# Side-chain swaps in an antibody Fv against a bacterial NIPSNAP domain-containing protein

The antibody covered a largely helical surface of its target, a bacterial NIPSNAP domain-containing protein, where acidic and basic side chains lay among aromatic and aliphatic ones. All structures and binding outcomes here were computed, with no experimental measurement behind them.

Target sequence: MLHLMYLLKPTQKAHLDMTAFWHWVEKRDEWFYRTLEMTGERRWYVRTIGDNVHCLEHYVTFADEAAWGQYRSAVSKLCKDPEWEKIRTEQSLWWEILDSSLLNDAPFIVNLRK

Starting Fv: VH: QVQLQESGAEVMKPGASVKISCKATGYTFTFFWMEWVKQRPGHGLEWIGEINPSSGSTYYNEKFKGKATFTADTSSNTAYMQLSSLTSEDSAVYYCARDTFVFAYWGQGTTLTVSS VL: DIELTQSPATLSVTPGDSVSLSCRASQSVLDNLHWYQQKSHESPRLLIKYASTLESGIPSRFSGSGSGTDFTLSINSVETEDFGMYFCQQNDLLPYTFGGGTKLEIK

Predicted structure:
Amino acid sequence: MLHLMYLLKPTQKAHLDMTAFWHWVEKRDEWFYRTLEMTGERRWYVRTIGDNVHCLEHYVTFADEAAWGQYRSAVSKLCKDPEWEKIRTEQSLWWEILDSSLLNDAPFIVNLRK
Amino acid sequence: QVQLQESGAEVMKPGASVKISCKATGYTFTFFWMEWVKQRPGHGLEWIGEINPSSGSTYYNEKFKGKATFTADTSSNTAYMQLSSLTSEDSAVYYCARDTFVFAYWGQGTTLTVSS
Amino acid sequence: DIELTQSPATLSVTPGDSVSLSCRASQSVLDNLHWYQQKSHESPRLLIKYASTLESGIPSRFSGSGSGTDFTLSINSVETEDFGMYFCQQNDLLPYTFGGGTKLEIK
Repeated sequence: MLHLMYLLKPTQKAHLDMTAFWHWVEKRDEWFYRTLEMTGERRWYVRTIGDNVHCLEHYVTFADEAAWGQYRSAVSKLCKDPEWEKIRTEQSLWWEILDSSLLNDAPFIVNLRK
Repeated sequence: QVQLQESGAEVMKPGASVKISCKATGYTFTFFWMEWVKQRPGHGLEWIGEINPSSGSTYYNEKFKGKATFTADTSSNTAYMQLSSLTSEDSAVYYCARDTFVFAYWGQGTTLTVSS
Repeated sequence: DIELTQSPATLSVTPGDSVSLSCRASQSVLDNLHWYQQKSHESPRLLIKYASTLESGIPSRFSGSGSGTDFTLSINSVETEDFGMYFCQQNDLLPYTFGGGTKLEIK
């Protein structure tokens, strides 16, 4: 299973009204993934301690590399729609993308209590 | 083919409550927020608030907190707005609208008359 | 709340005239400003989104311009079907707000 991660820093606009920011995040999450059926679970976290406190971590899963490839192709096609691309690029008003990474599952499973 | 069908006109007494419905067809109901808008003659359009049918999350214009309550029924693809403690100021046409960052689809409107 | 001020309140014109309707925001809404038409006894109809993008199915005689605080809806060669109310709306900040409207009427 693959995990795509984004590290996102809210802008000054976001800090001026965090209720509006989270409202925008919720609407954007539904809008962005609406037609992206190759994606699995999505998670949103806020960092509370360590580096980049109060930045967001966003995770989306893919069953395998084929699903990841389908995702890249689908997003590339959506970016050619001027209206979709306008909404996508408005994200820069609300957050800065500090980092992105693609993770695989580790080759072992931690032994869990039965 | 997106269609928002609102419930019929209502005549109510002051102090009563009313529940207006907005039935959605032609799209996946849980993929879009539902907006509610009030229109009084001479007062234009006022945004009441919105509901996310998927999560149940709601946002209200401060002016309507305590007046309006939103719910959604995903089994019937219907959004609801309840207005409580009605006064003559609540006499208006009420619209539902589907949000895709713009209000492209609107219900036909529900006329509410609160009369003595 | 972001206040949207529309002017004029009423605009009386003859079919064939070209007109401009103004919407001014109390603070910047960037291009998150949208225009609606409402004819008598009808629901609002989206005309222009994001200040200048024409909605699908809207005649090309409609156009929008502006950004920040000052916005304009233009109708080139008004037709008889264009008479009615016009509202601007912002969705940059909660609560979403509408302008008071401009009535376009026959002279």

Residues are numbered sequentially along each chain, rather than by an antibody convention. Each trial was built on the best design so far and compared with it.

## Trial 1: heavy-chain F31D + F32Y

Both CDR-H1 phenylalanines rested against target R34, and F31 also hydrogen-bonded to it through the backbone. Computed binding was tighter, and both swaps were carried forward.

Heavy-chain Y32 kept the aromatic contact with the arginine, while D31 only grazed target E30 and R34. A salt bridge from light-chain D92 to target K13 disappeared. These contacts did not explain the gain.

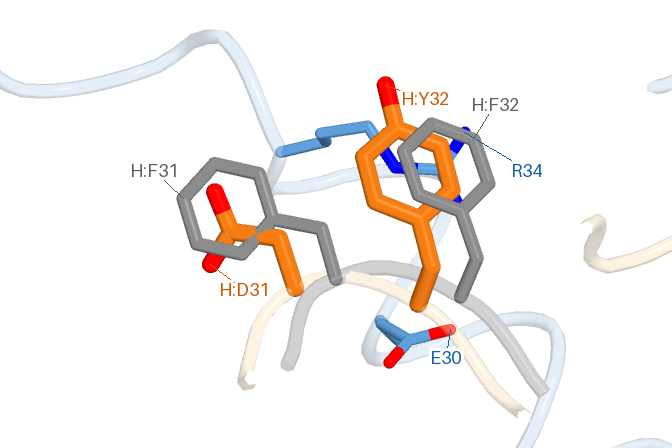
Heavy-chain F31D + F32Y beside target E30 and R34, with old side chains gray, new ones orange and target residues blue. In every panel, a dashed line is a polar contact in that particular model; only those that persist from model to model count as bonds in the text.

## Trial 2: heavy-chain S54R + D99S

S54 in CDR-H2 had no persistent target contact, and D99 in CDR-H3 only brushed target K27 and R34. The predicted verdict was greatly improved binding, and both swaps were kept.

Heavy-chain R54 formed a salt bridge with target E30, although it also approached the like-charged target R42. Heavy-chain S99 stayed at the fringe of target K27. The new ion pair or removal of a poorly paired aspartate could have helped, but this trial could not separate them.

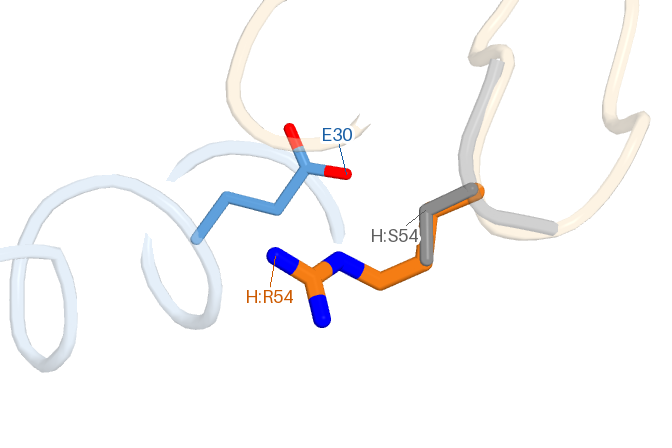
Heavy-chain S54R beside target E30.

## Trial 3: heavy-chain Y32K + light-chain Y96N

Heavy-chain Y32 lay against target R34, while light-chain Y96, in CDR-L3, contacted target H23 and hydrogen-bonded to K27. With these swaps, the binder was expected to bind far less avidly, and neither was retained.

Heavy-chain K32 placed a positive charge near target R34, which lost hydrogen bonds from heavy-chain D31 and T100. Light-chain N96 made no lasting contact. Repulsion and shortened reach probably outweighed small gains elsewhere.

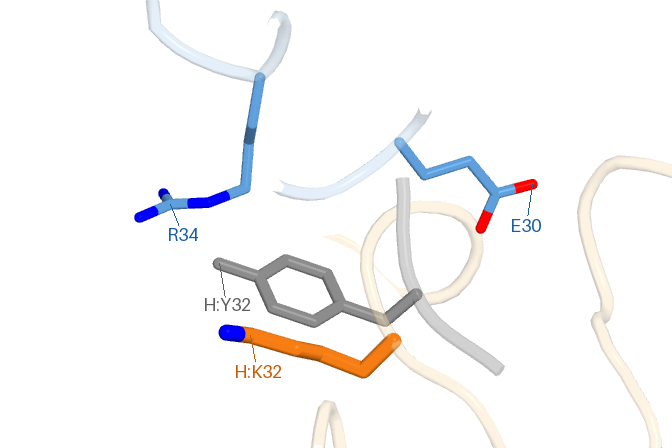
Heavy-chain Y32K beside target E30 and R34.

## Trial 4: heavy-chain D31H + light-chain L93G

In the best design so far, the backbone of heavy-chain D31 hydrogen-bonded to target R34, and light-chain L93 skimmed target D17. Put simply, the variant was predicted to stick about as tightly as before, and it was not adopted.

Heavy-chain H31 preserved the backbone bond, which needs no particular side chain, and light-chain G93 gave up only a marginal contact. Neither original side chain appeared essential.

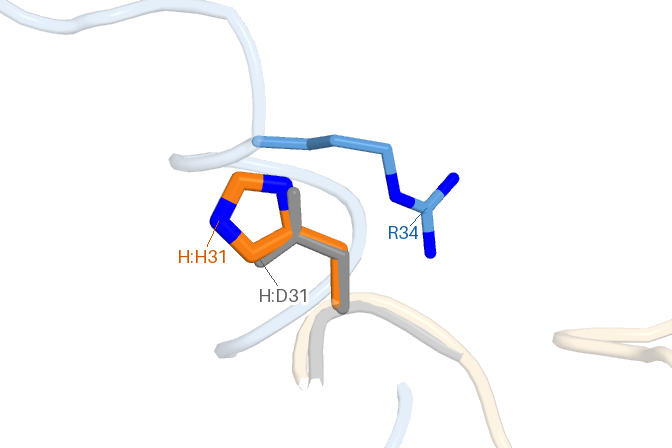
Heavy-chain D31H beside target R34.

## Trial 5: light-chain L94W

L94 in CDR-L3 sat against target H23. With tryptophan in its place, modelled affinity fell, and the leucine was retained.

The indole contacted target T19 and A20 instead of H23. New hydrogen bonds elsewhere, from heavy-chain Y59 to target E26 and light-chain N32 to target E90, did not compensate. The double ring may have been too bulky to settle against the histidine.

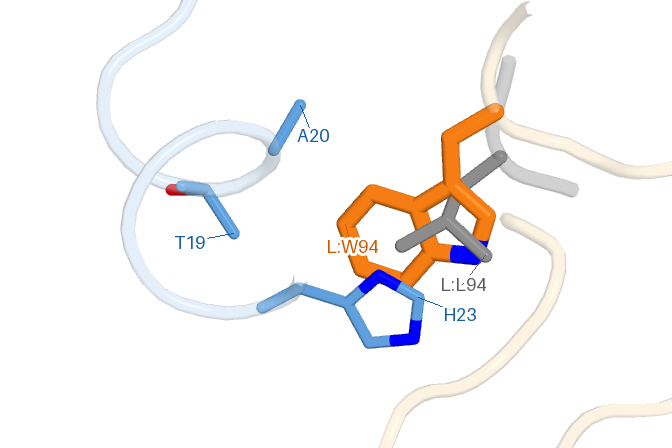
Light-chain L94W beside target T19, A20 and H23.

## Trial 6: light-chain L94Y

The same leucine, resting on target H23, was replaced with tyrosine. Predicted affinity turned out higher, and the swap was carried forward.

Light-chain Y94 lay against target A20 and H23 and hydrogen-bonded to the histidine. Heavy-chain R54 gained a salt bridge to target D29, while heavy-chain E35 lost its bridge to target K27 and heavy-chain E50 its bond to target H23. A single ring with a polar tip seemed to suit the histidine better than leucine or tryptophan.

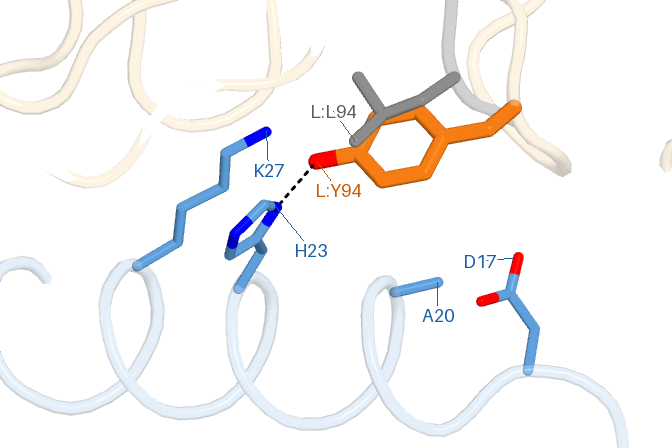
Light-chain L94Y beside target D17, A20, H23 and K27.

## Trial 7: heavy-chain T100I + F101E

In CDR-H3, T100 contacted target K27 and hydrogen-bonded to R34, while F101 nestled among target K27, W31 and I87. Computed binding was far weaker, and the pair was discarded.

The variant could not be placed reliably on the target, so its contacts were unknown. Isoleucine lacks threonine's hydroxyl, and glutamate would bring a charge into a largely nonpolar site. Either could have disrupted the complex.

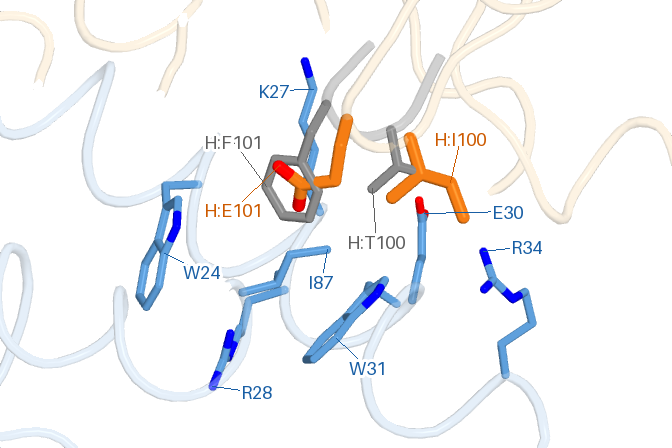
Heavy-chain T100I + F101E with target W24, K27, R28, E30, W31, R34 and I87.

## Trial 8: heavy-chain W33S

W33 in CDR-H1 spanned target H23, E26 and K27 and hydrogen-bonded to E30. The modelled verdict was much worse binding, so the tryptophan stayed.

Serine made only a glancing contact with target K27, and light-chain Y94 lost its bond to target H23. Heavy-chain T58 and Y59 found new contacts, but these apparently could not replace an indole that covered successive helical turns and also donated a hydrogen bond.

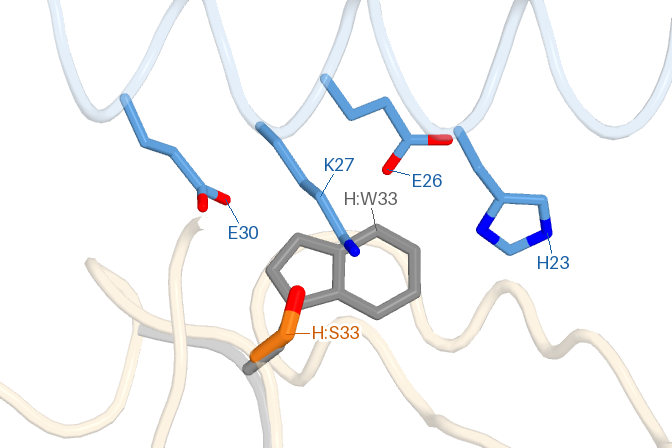
Heavy-chain W33S beside target H23, E26, K27 and E30.

## Trial 9: heavy-chain R54Q

R54 lay along target E30 and formed salt bridges with D29 and E30, close to the target's positive R42. With glutamine there, the binder was expected to bind much as before, and arginine was retained.

Q54 only brushed target E30. The salt bridges thus seemed to offer little net benefit, perhaps being offset by repulsion from target R42 and the cost of shedding water. This cast doubt on them as the source of the gain in trial 2, although D99S was never tested alone.

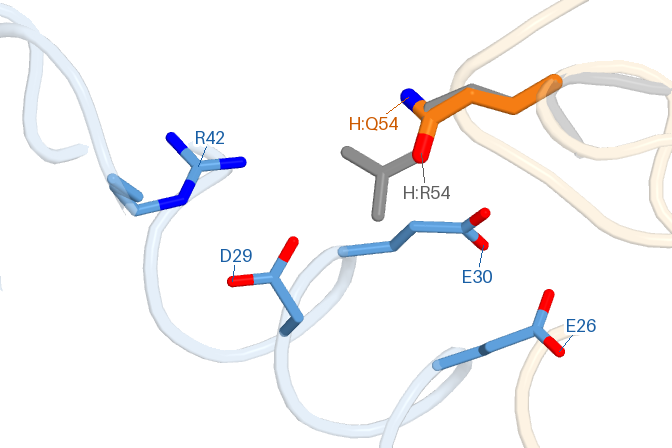
Heavy-chain R54Q beside target E26, D29, E30 and R42.

## Trial 10: heavy-chain Y32F

Y32 now both lay against target R34 and hydrogen-bonded to it. The phenylalanine variant was predicted to stick about equally well, and tyrosine remained in place.

F32 lost the bond but kept the ring contact. Aromatic rings interact favorably with arginine's flat, cationic end, so the ring probably mattered more than the hydroxyl. That reading also fitted the lysine variant of trial 3.

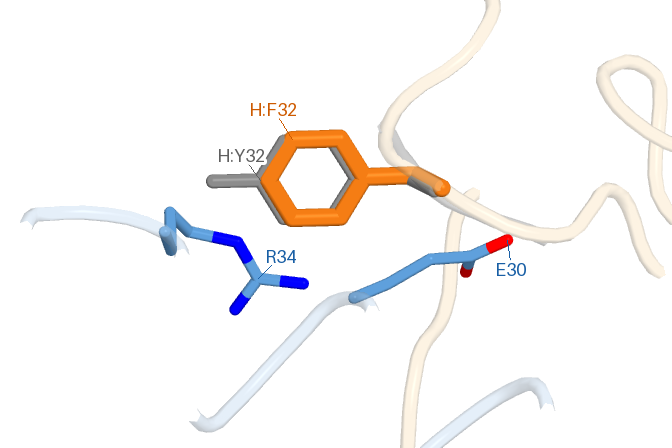
Heavy-chain Y32F beside target E30 and R34.

## Trial 11: heavy-chain W33K + light-chain Y94R

Heavy-chain W33 covered target H23, E26 and K27 and bonded to E30, while light-chain Y94 contacted target A20 and H23, bonding to the latter. With both replaced, computed affinity fell sharply, and the swaps were dropped.

No dependable binding arrangement emerged. Flexible cations had replaced aromatic rings near target K27, plausibly adding repulsion to lost packing. Given trial 8, removing the tryptophan might have been enough.

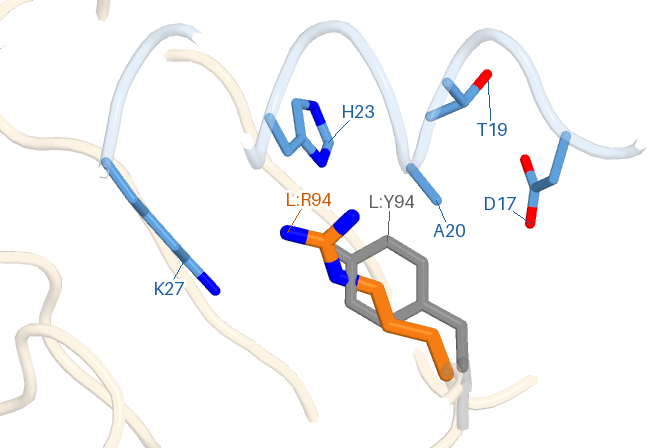
Light-chain Y94R, with the variant laid onto the earlier design's pose, beside target D17, T19, A20, H23 and K27.

## Trial 12: light-chain L30F + Y94L

L30 in CDR-L1 touched target L93, and Y94 contacted target A20 and hydrogen-bonded to H23. Predicted affinity following these swaps was lower, and neither was kept.

Light-chain F30 reached target K13 as well as L93, but light-chain L94 retained only packing against target H23. Several heavy-chain contacts reverted to their state before trial 6. Undoing that trial's swap probably explained the decline, leaving the effect of L30F unresolved.

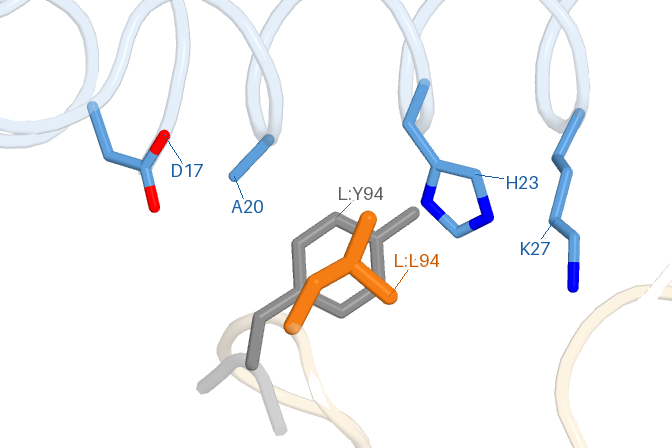
Light-chain Y94L beside target D17, A20, H23 and K27.

## Trial 13: heavy-chain D31H + T100N

Both residues hydrogen-bonded to target R34, D31 through its backbone, and T100 also leaned on target K27. Computed binding was much weaker, and the best design so far stood.

Both bonds survived, and heavy-chain H31 added packing against target R34, but N100 lost the contact with target K27. Because D31H had been tolerated in trial 4, T100N was the likelier cause, though it was not isolated. Threonine's compact, branched shape may have mattered, but the contacts poorly explained so large a loss.

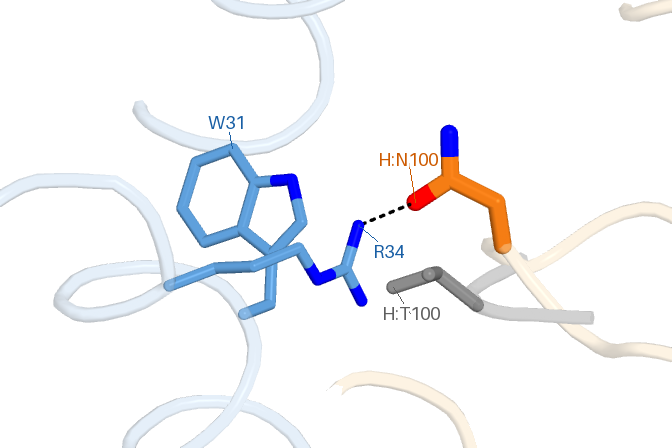
Heavy-chain T100N, with the old binder laid onto the new pose, beside target W31 and R34.

## Trial 14: light-chain Y96Q

Y96 hydrogen-bonded to target K27. The predicted verdict for glutamine was worsened binding, and tyrosine was retained.

Q96 scarcely reached the lysine. Like asparagine in trial 3, it could form hydrogen bonds in principle, but apparently lacked the length and rigidity with which tyrosine positioned its hydroxyl.

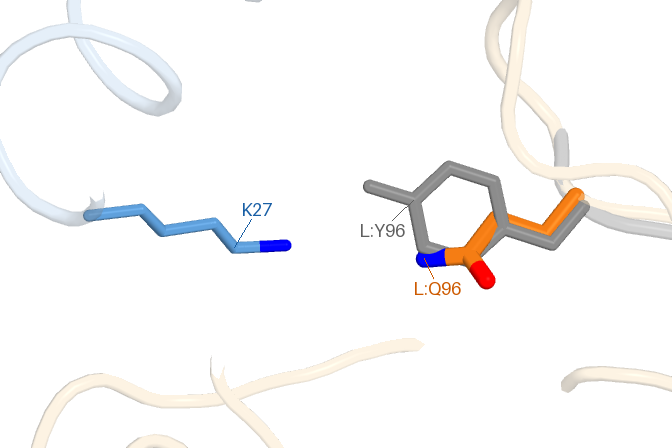
Light-chain Y96Q beside target K27.

## Trial 15: heavy-chain S57T + Y59I

In CDR-H2, S57 hydrogen-bonded to target E26, and Y59 lay across target T19 and H23. With these swaps, the binder was expected to bind far less avidly, and both were set aside.

Heavy-chain T57 kept the bond and added packing, whereas I59 touched H23 but not T19 on the target. Target H23 also lost its contact with heavy-chain W33 and its bond to light-chain Y94. Disturbance of this aromatic cluster was a plausible cause, though neither swap was tested alone.

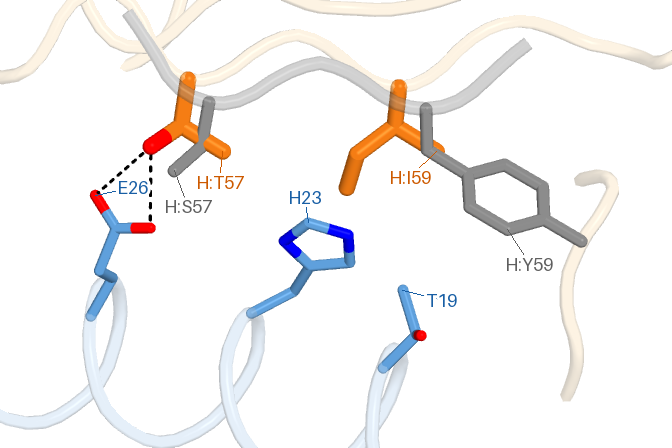
Heavy-chain S57T + Y59I beside target T19, H23 and E26.

## Trial 16: heavy-chain Y59R + light-chain D31E

Heavy-chain Y59 rested on target T19 and H23, while light-chain D31 formed a salt bridge with target K86 near the like-charged E90. Put simply, the variant was predicted to stick less tightly, and it was not adopted.

Light-chain E31 kept its bridge and avoided target E90. Heavy-chain R59 still touched target H23 and gained a bridge to D17, but light-chain Y94 lost hold of the histidine. As in trial 15, loosening around target H23 may have outweighed the gains.

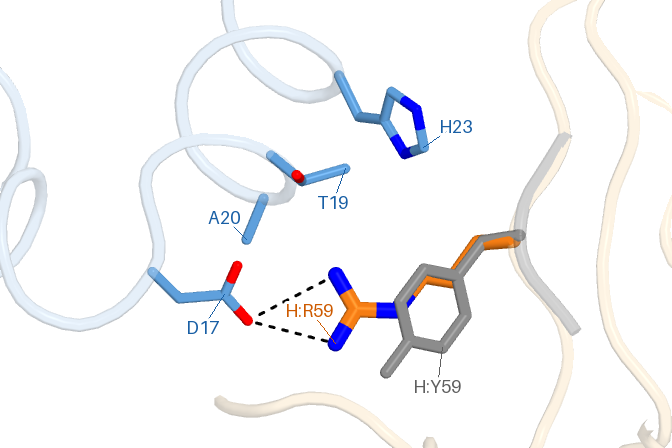
Heavy-chain Y59R beside target D17, T19, A20 and H23.

## The overall best design

The best design came from trial 6 and carried heavy-chain F31D + F32Y + S54R + D99S with light-chain L94Y. It was predicted to bind far better than the starting Fv, and its interface was modelled with confidence.

Final Fv: VH: QVQLQESGAEVMKPGASVKISCKATGYTFTDYWMEWVKQRPGHGLEWIGEINPRSGSTYYNEKFKGKATFTADTSSNTAYMQLSSLTSEDSAVYYCARSTFVFAYWGQGTTLTVSS VL: DIELTQSPATLSVTPGDSVSLSCRASQSVLDNLHWYQQKSHESPRLLIKYASTLESGIPSRFSGSGSGTDFTLSINSVETEDFGMYFCQQNDLYPYTFGGGTKLEIK

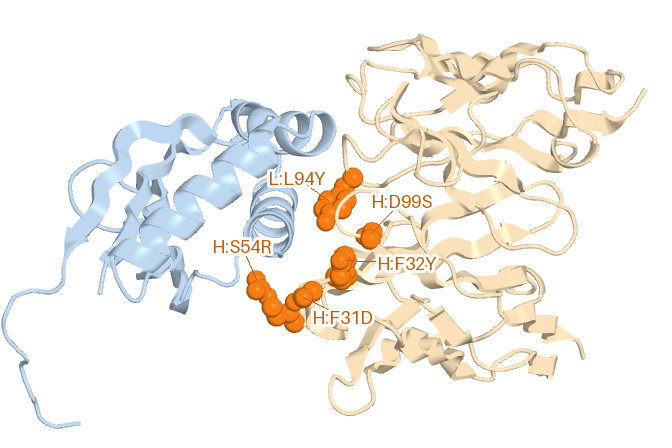
The whole final complex, with the target pale blue, the binder pale orange and side chains differing from the start shown as orange spheres.

## What the predictions favored at this target

The predictions favored aromatic coverage of the target helix running through H23, K27 and R34. Single swaps supported tryptophan at heavy-chain 33 and tyrosines at light-chain 94 and 96, whose rings carried hydrogen-bonding groups to target E30, H23 and K27, respectively. Either phenylalanine or tyrosine served at heavy-chain 32, against target R34. Paired swaps suggested, less directly, keeping heavy-chain Y59, a compact T100 and a nonpolar F101 against target W31 and I87.

Heavy-chain S99 accompanied the largest predicted gain, while heavy-chain 31 and 54 and light-chain 93 appeared more permissive. The bonds from heavy-chain N52 and S55 to target E26, and from heavy-chain E50 to target K27, went untested.

The predictions argued against shrinking the central aromatics, placing tryptophan at light-chain 94, and, more tentatively, bringing cations near target K27 or R34. Peripheral salt bridges appeared to add little, and were a poor exchange for close packing around target H23.